Student: The target is a GntR family transcriptional regulator from Porphyromonas.

Target sequence: MNPMQPQSIFLQVIERIHNGILSGIYKVGTRIPSVRDMAARLEVNPNTIVKAYDRLIAAGLIESRPGVGNYIREGAIEIVTQERQKRFYNEILPAVAKEMKLLNIPYERVLEHLRHDLDRTMITKGV

Starting binder: MTEAERAYKRGVIRAISRKLRELEDELFKMEGNPALMASPEGRRRNEELLEQNAEAYAELDALFDSGFFAGLSDDELDEAAAA

Modelled complex:
Amino acid sequence: MNPMQPQSIFLQVIERIHNGILSGIYKVGTRIPSVRDMAARLEVNPNTIVKAYDRLIAAGLIESRPGVGNYIREGAIEIVTQERQKRFYNEILPAVAKEMKLLNIPYERVLEHLRHDLDRTMITKGV
Amino acid sequence: MTEAERAYKRGVIRAISRKLRELEDELFKMEGNPALMASPEGRRRNEELLEQNAEAYAELDALFDSGFFAGLSDDELDEAAAA
Repeated sequence: MNPMQPQSIFLQVIERIHNGILSGIYKVGTRIPSVRDMAARLEVNPNTIVKAYDRLIAAGLIESRPGVGNYIREGAIEIVTQERQKRFYNEILPAVAKEMKLLNIPYERVLEHLRHDLDRTMITKGV
Repeated sequence: MTEAERAYKRGVIRAISRKLRELEDELFKMEGNPALMASPEGRRRNEELLEQNAEAYAELDALFDSGFFAGLSDDELDEAAAA
């Protein structure tokens, strides 16, 4: 996903659930908002949420329990983590390197800055 | 089930859902603010909210598992939750 381009509402729903899984907002085995609740929250057509949830089911991230709702599946954190790491190395890091070259930003300055940011924002792996 | 019982049960899911929306709105705002998450205060607040969020989901799951909402349709529950 190109981080500088607007995303469709469909992809925004998927990204929201991915972020929720990684940050611990949505824990393995817990319920996520219903189609109607999410549609109301995002002010979008419920059919868009249905399509997004179907994609998440197909990807093995959530499971439908008829009459009860949708739940985060075992293994969801690993799946999302692997997808995000691929994006980081294949897309994000090269884009950063390109900008550093264009702006003549020294490597040691970036390392120093990242060390500060990571020390302050380190998220404990939970799960 | 009486209409009073139905109204009570709709009120229960409405209240939990509103709490979850408020918690999730704040949690997603924090997720999108790296400077906030860099501070010790921000991290402590985030951990508090995550715990409250998990507790509210656990309460909701327990109510579904116990059959507390039996007799209300999926549409009725979803409408109450979205209110």

Tutor: Every structure here is a model, and every verdict on binding is a prediction drawn from it, not a measurement.

Student: The first trial is p.Tyr57Gln, in binder helix 3, where the tyrosine rests against target Arg31. What happens?

Tutor: Predicted affinity rises, and this becomes the current lead. Gln57 still touches Arg31, adds target Thr30, and hydrogen-bonds to the Arg31 backbone. Its amide probably suits this loop by giving the main chain a partner.

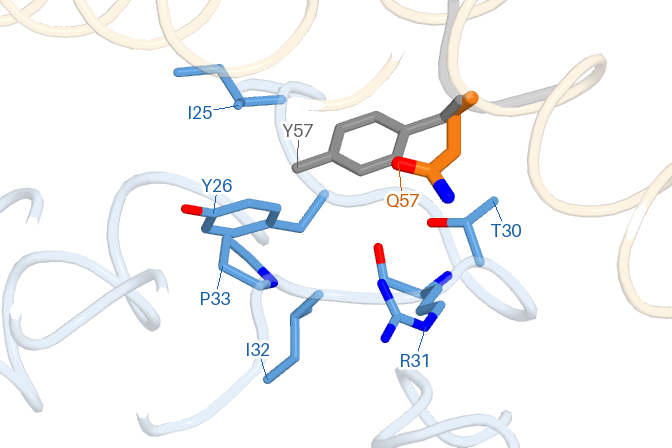
Close-up of p.Tyr57Gln with target Thr30 and Arg31, showing the old side chain in gray, the new in orange and target residues in blue. Throughout, dashed lines are the polar contacts of just the one model drawn; the text goes by what most predictions agree on, which may be fewer bonds.

Student: In binder helix 1, Phe28 lies against target Arg16, Gly20, Ile25 and Tyr26. What about p.Phe28Arg?

Tutor: The change is predicted to be strongly deleterious, and no reliable complex emerges. The patch likely wants a nonpolar ring, and Arg16 may repel another positive charge.

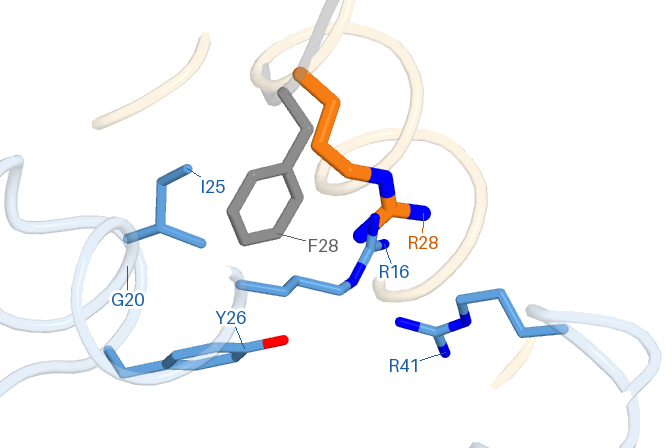
The p.Phe28Arg variant overlaid on the earlier pose, with target Arg16, Ile25 and Tyr26.

Student: And p.Asp78Leu, in helix 4, where the aspartate meets target Arg36?

Tutor: Predicted affinity falls sharply, leaving the binder's placement uncertain. An acidic side chain plausibly suits that arginine better than a hydrocarbon does.

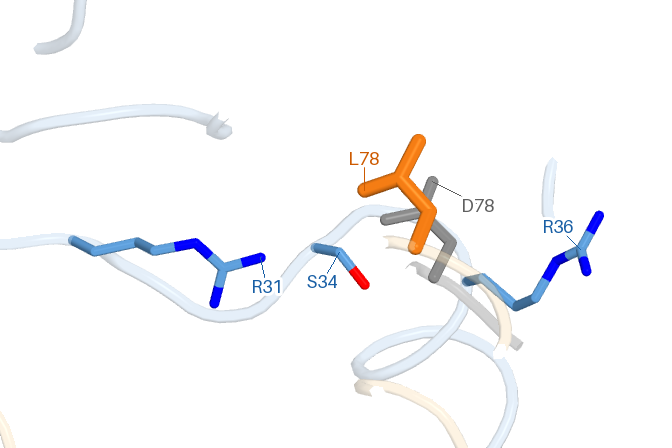
The site of p.Asp78Leu, with target Arg31, Ser34 and Arg36.

Student: Binder Glu24, in helix 1, touches target Ile25 and Tyr26, hydrogen-bonds to Tyr26 and forms a salt bridge with Arg41. How does p.Glu24Phe fare?

Tutor: It underperforms badly in silico, with no convincing bound arrangement. Phenylalanine cannot replace either polar bond, and its bulk may crowd the site.

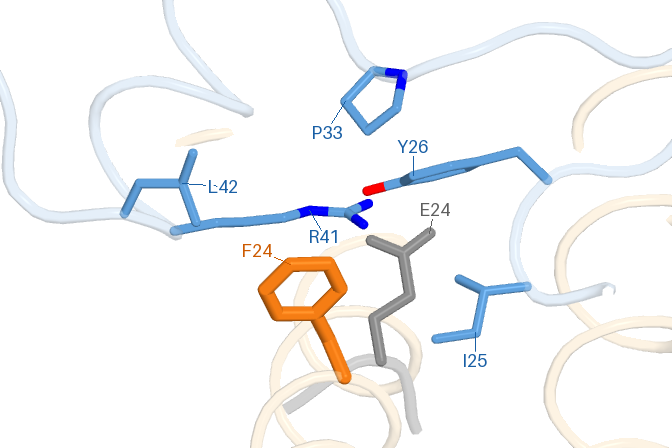
Target Ile25, Tyr26 and Arg41 around p.Glu24Phe.

Student: Nearby, binder Arg21 pairs with target Asp37 and leans on Arg41 despite their shared charge. What does p.Arg21Glu do?

Tutor: It is predicted to be very harmful. The binder sits differently, with Glu21 close to the equally negative Asp37. Turning a salt bridge into a repulsion is the likely cause.

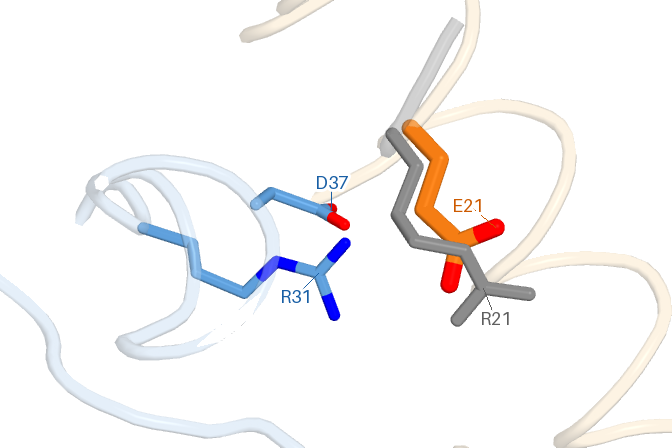
Overlaid binders at p.Arg21Glu, with target Arg31 and Asp37.

Student: Next comes p.Glu24Asp/p.Gln57Trp, altering the residues that bond to target Tyr26 and Arg41 and to the Arg31 backbone, respectively. What follows?

Tutor: Predicted affinity falls steeply, and the modeled complex is unreliable. Aspartate may be too short for its partners, and tryptophan may forfeit the backbone bond, but their effects cannot be separated.

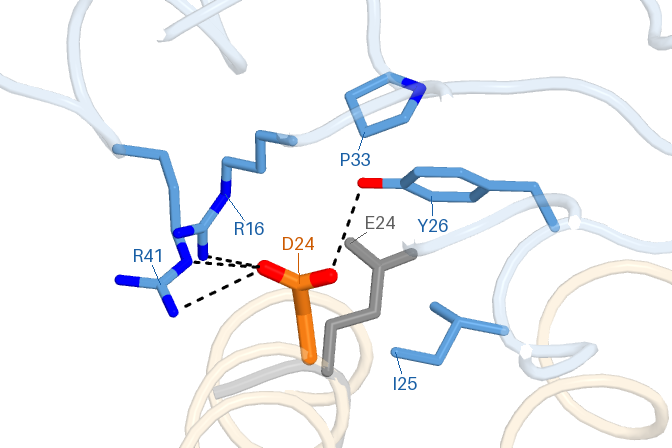
The p.Glu24Asp change, with target Ile25, Tyr26 and Arg41.

Student: Leu27, in binder helix 1, sits against target Ile25. How about p.Leu27Met?

Tutor: It is predicted to be highly deleterious, with no dependable placement. Branched leucine may fit Ile25 better than flexible methionine, though the contacts hardly explain so large an effect.

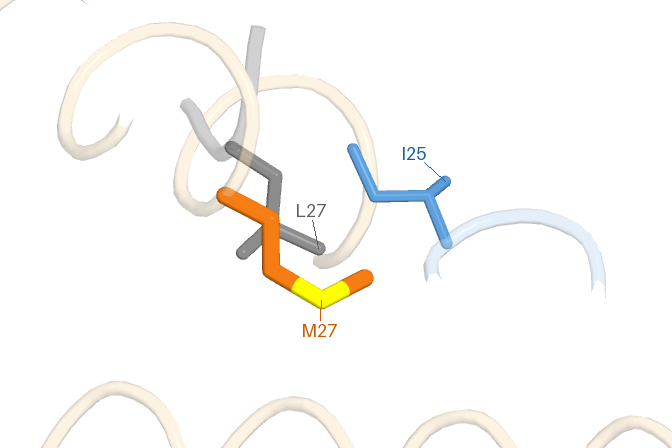
Target Ile25 beside p.Leu27Met.

Student: What of p.Arg43Gln, in helix 3, where the arginine just grazes target Met122?

Tutor: That is predicted to be neutral, so the current lead stays. Gln43 only brushes target Thr121, suggesting a peripheral position.

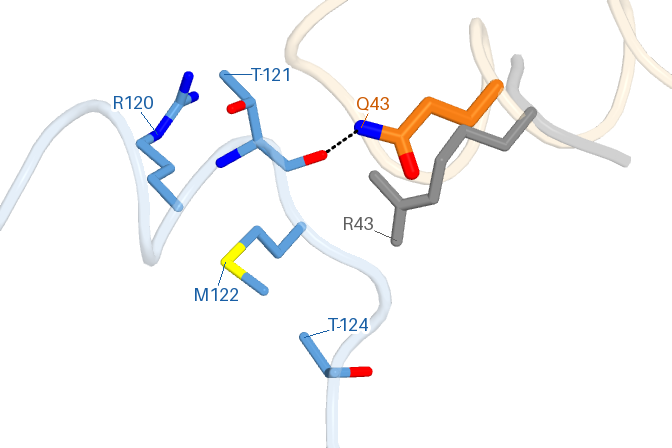
The site of p.Arg43Gln, with target Thr121 and Met122.

Student: Now p.Glu24Asp/p.Gln57Met revisits the glutamate paired with target Arg41 and the glutamine against Thr30 and Arg31. What is the result?

Tutor: The pair greatly underperforms in silico. The binder adopts another pose, where Asp24 forms a salt bridge with target Arg31 and Met57 contacts Arg31, Val68 and Tyr71. These apparently fail to compensate for the original bonds. Both Asp24 variants fare poorly, but neither isolates that change.

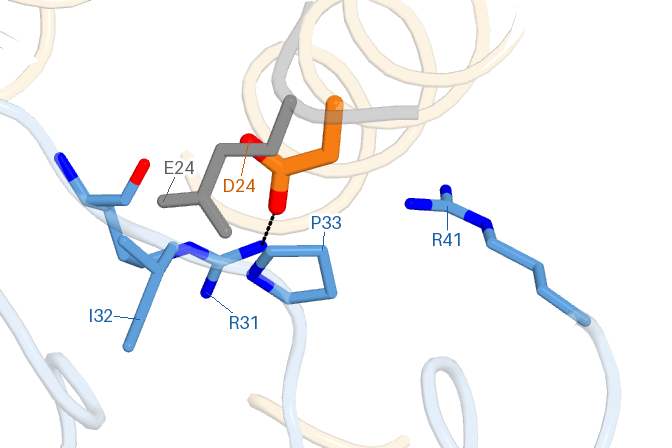
Overlaid binders at p.Glu24Asp, with target Arg31 and Arg41.

Student: And p.Glu24Gln alone, replacing the glutamate that touches target Ile25 and bonds to Tyr26 and Arg41?

Tutor: It is predicted to be beneficial and joins Gln57 in the current lead. Gln24 keeps Ile25, loses Tyr26, and hydrogen-bonds to Arg41 in place of the salt bridge. Considering phenylalanine and aspartate too, length and polarity seem to matter more than charge. A neutral amide may also cost less to withdraw from water.

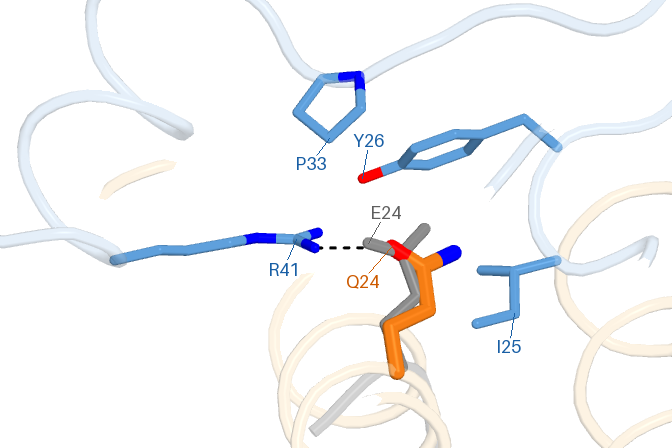
Target Ile25, Tyr26 and Arg41 around p.Glu24Gln.

Student: Binder Asp61, in helix 3, lightly touches target Thr30 and Arg31. What comes of p.Asp61Asn?

Tutor: Predicted affinity holds about level, and Asp61 stays. Asn61 contacts Thr30 and hydrogen-bonds to the target's Gly29 backbone, perhaps merely replacing a bond to water.

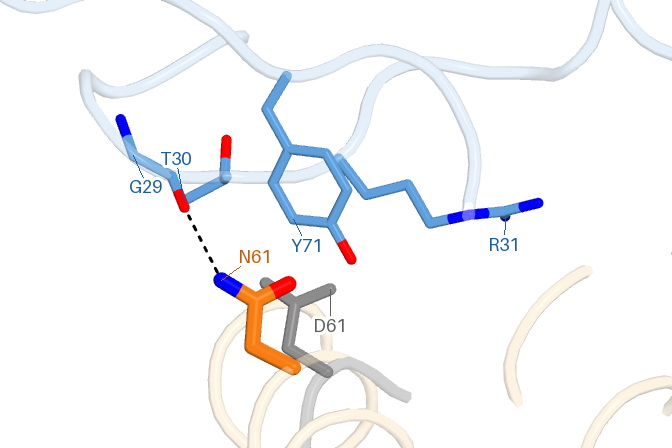
The p.Asp61Asn change, with target Gly29, Thr30 and Arg31.

Student: In helix 1, binder Glu31 contacts target Asn19, while Gly32 has no lasting partner. How does p.Glu31Leu/p.Gly32Asp do?

Tutor: It outperforms the current lead in silico, and both changes carry forward. Leu31 lies against target Asn19 and Ser23, while Asp32 makes no consistent contact. Leucine may cover this target helix better, and replacing glycine may steady the binder's own, so neither earns sole credit.

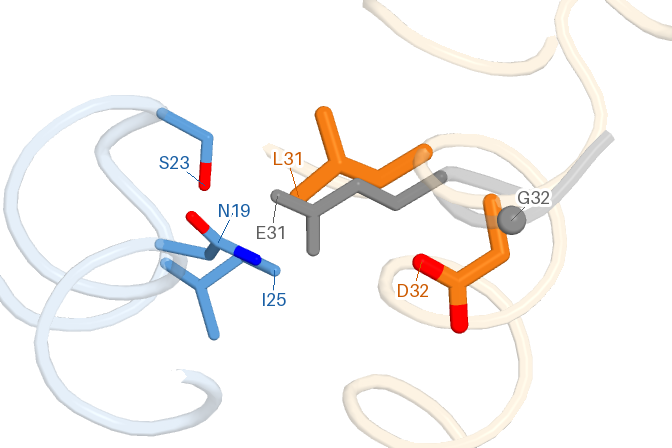
The p.Glu31Leu/p.Gly32Asp pair, with target Asn19, Ser23 and Ile25.

Student: Binder Arg43 now has no regular target contact. What about p.Arg43Ala?

Tutor: It is predicted to be harmless, but is not kept. Alanine finds no partner either, which again suggests this side chain contributes little.

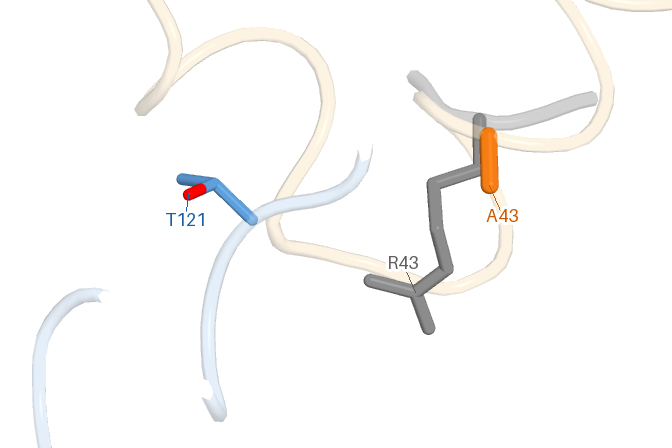
The site of p.Arg43Ala, with target Thr121.

Student: And p.Ala35Gly, in helix 2, where the alanine has no persistent contact with the target?

Tutor: Predicted affinity hardly moves, so Ala35 remains. Gly35 skims target Arg120 and Thr121, probably too lightly to matter.

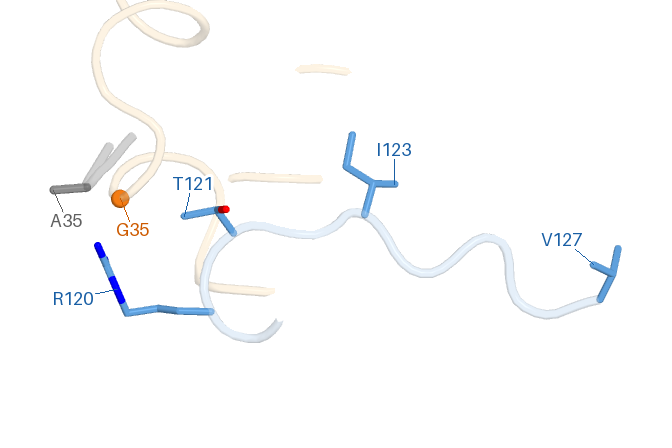
Target Arg120 and Thr121 with p.Ala35Gly.

Student: Asp74, in binder helix 4, just reaches target Gly67. What does p.Asp74Glu bring?

Tutor: The change is predicted to be neutral and is left behind. The longer glutamate rests more fully on Gly67, but that small contact seems to add little.

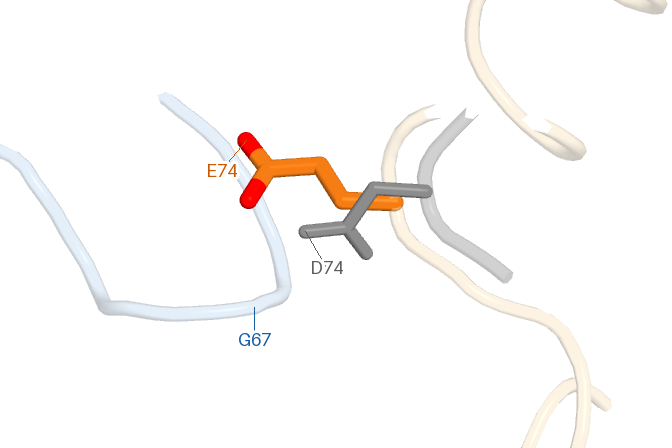
Target Gly67 beside p.Asp74Glu.

Student: In the same helix, Ala82 lies against target Arg36. How does p.Ala82Arg fare?

Tutor: It roughly matches the current lead in silico and is not adopted. Arg82 touches target Arg36 and Asp37, so repulsion and attraction may cancel. Elsewhere, binder Ala54 gains contact with target Lys27, binder Asp78 bonds to target Ser34, and binder Arg21 no longer crowds the charge of target Arg41. Against that, binder Asp25 loses its salt bridge to target Arg16, and the binder's Asp75 backbone loses its bond to Arg36.

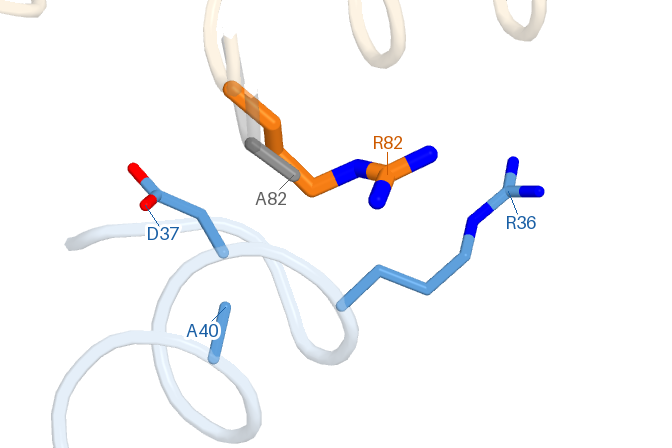
The p.Ala82Arg change, with target Arg36, Asp37 and Ala40.

Student: Binder Asp25, in helix 1, pairs with target Arg16, and Leu50, in helix 3, touches target Ile25. What about p.Asp25Tyr/p.Leu50Pro?

Tutor: Together they are predicted to be severely harmful, and no trustworthy pose results. Tyrosine removes the charge needed for the salt bridge, and proline probably distorts helix 3. Either could be responsible.

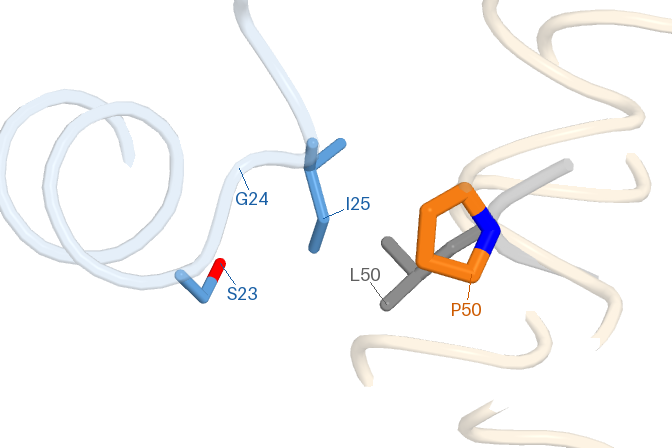
The p.Leu50Pro change overlaid on the earlier pose, with target Ser23, Gly24 and Ile25.

Student: Which design comes out best overall?

Tutor: The one carrying p.Glu24Gln/p.Glu31Leu/p.Gly32Asp/p.Tyr57Gln. It far outperforms the starting binder in silico, and its interface is modeled with confidence.

Final binder: MTEAERAYKRGVIRAISRKLRELQDELFKMLDNPALMASPEGRRRNEELLEQNAEAQAELDALFDSGFFAGLSDDELDEAAAA

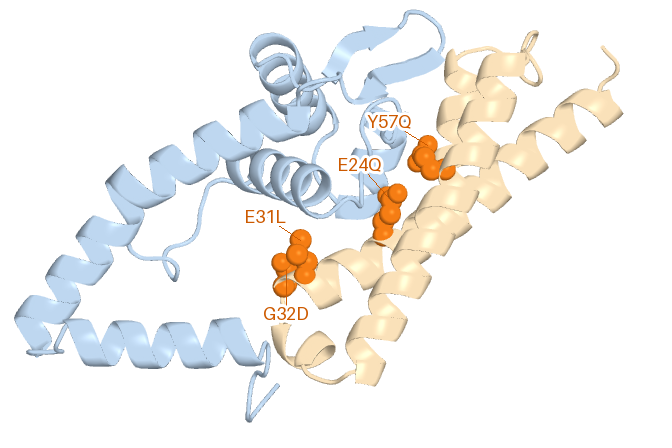
The whole final complex, with the target pale blue, the binder pale orange and side chains that differ from the start as orange spheres.

Student: So what does this target want from a binder?

Tutor: The predictions favor a nonpolar center around target Ile25, supplied by binder Leu27, aromatic Phe28 and Leu50. Leu31, favored together with Asp32, extends the contact across target Asn19 and Ser23.

Around that center, they favor glutamines at binder positions 24 and 57, hydrogen-bonding to target Arg41 and the Arg31 backbone. They also favor complementary charges: binder Arg21 facing target Asp37, binder Asp25 facing target Arg16, and binder Asp75 and Asp78 beside target Arg36. The changes tried at binder positions 35, 43, 61, 74 and 82 make little difference.

On the binder, the models argue against reversing the charge at 21, or placing phenylalanine at 24, methionine at 27, arginine at 28 or leucine at 78. Aspartate at 24, large nonpolar residues at 57, tyrosine at 25 and proline at 50 also look risky, though they appear only in paired changes.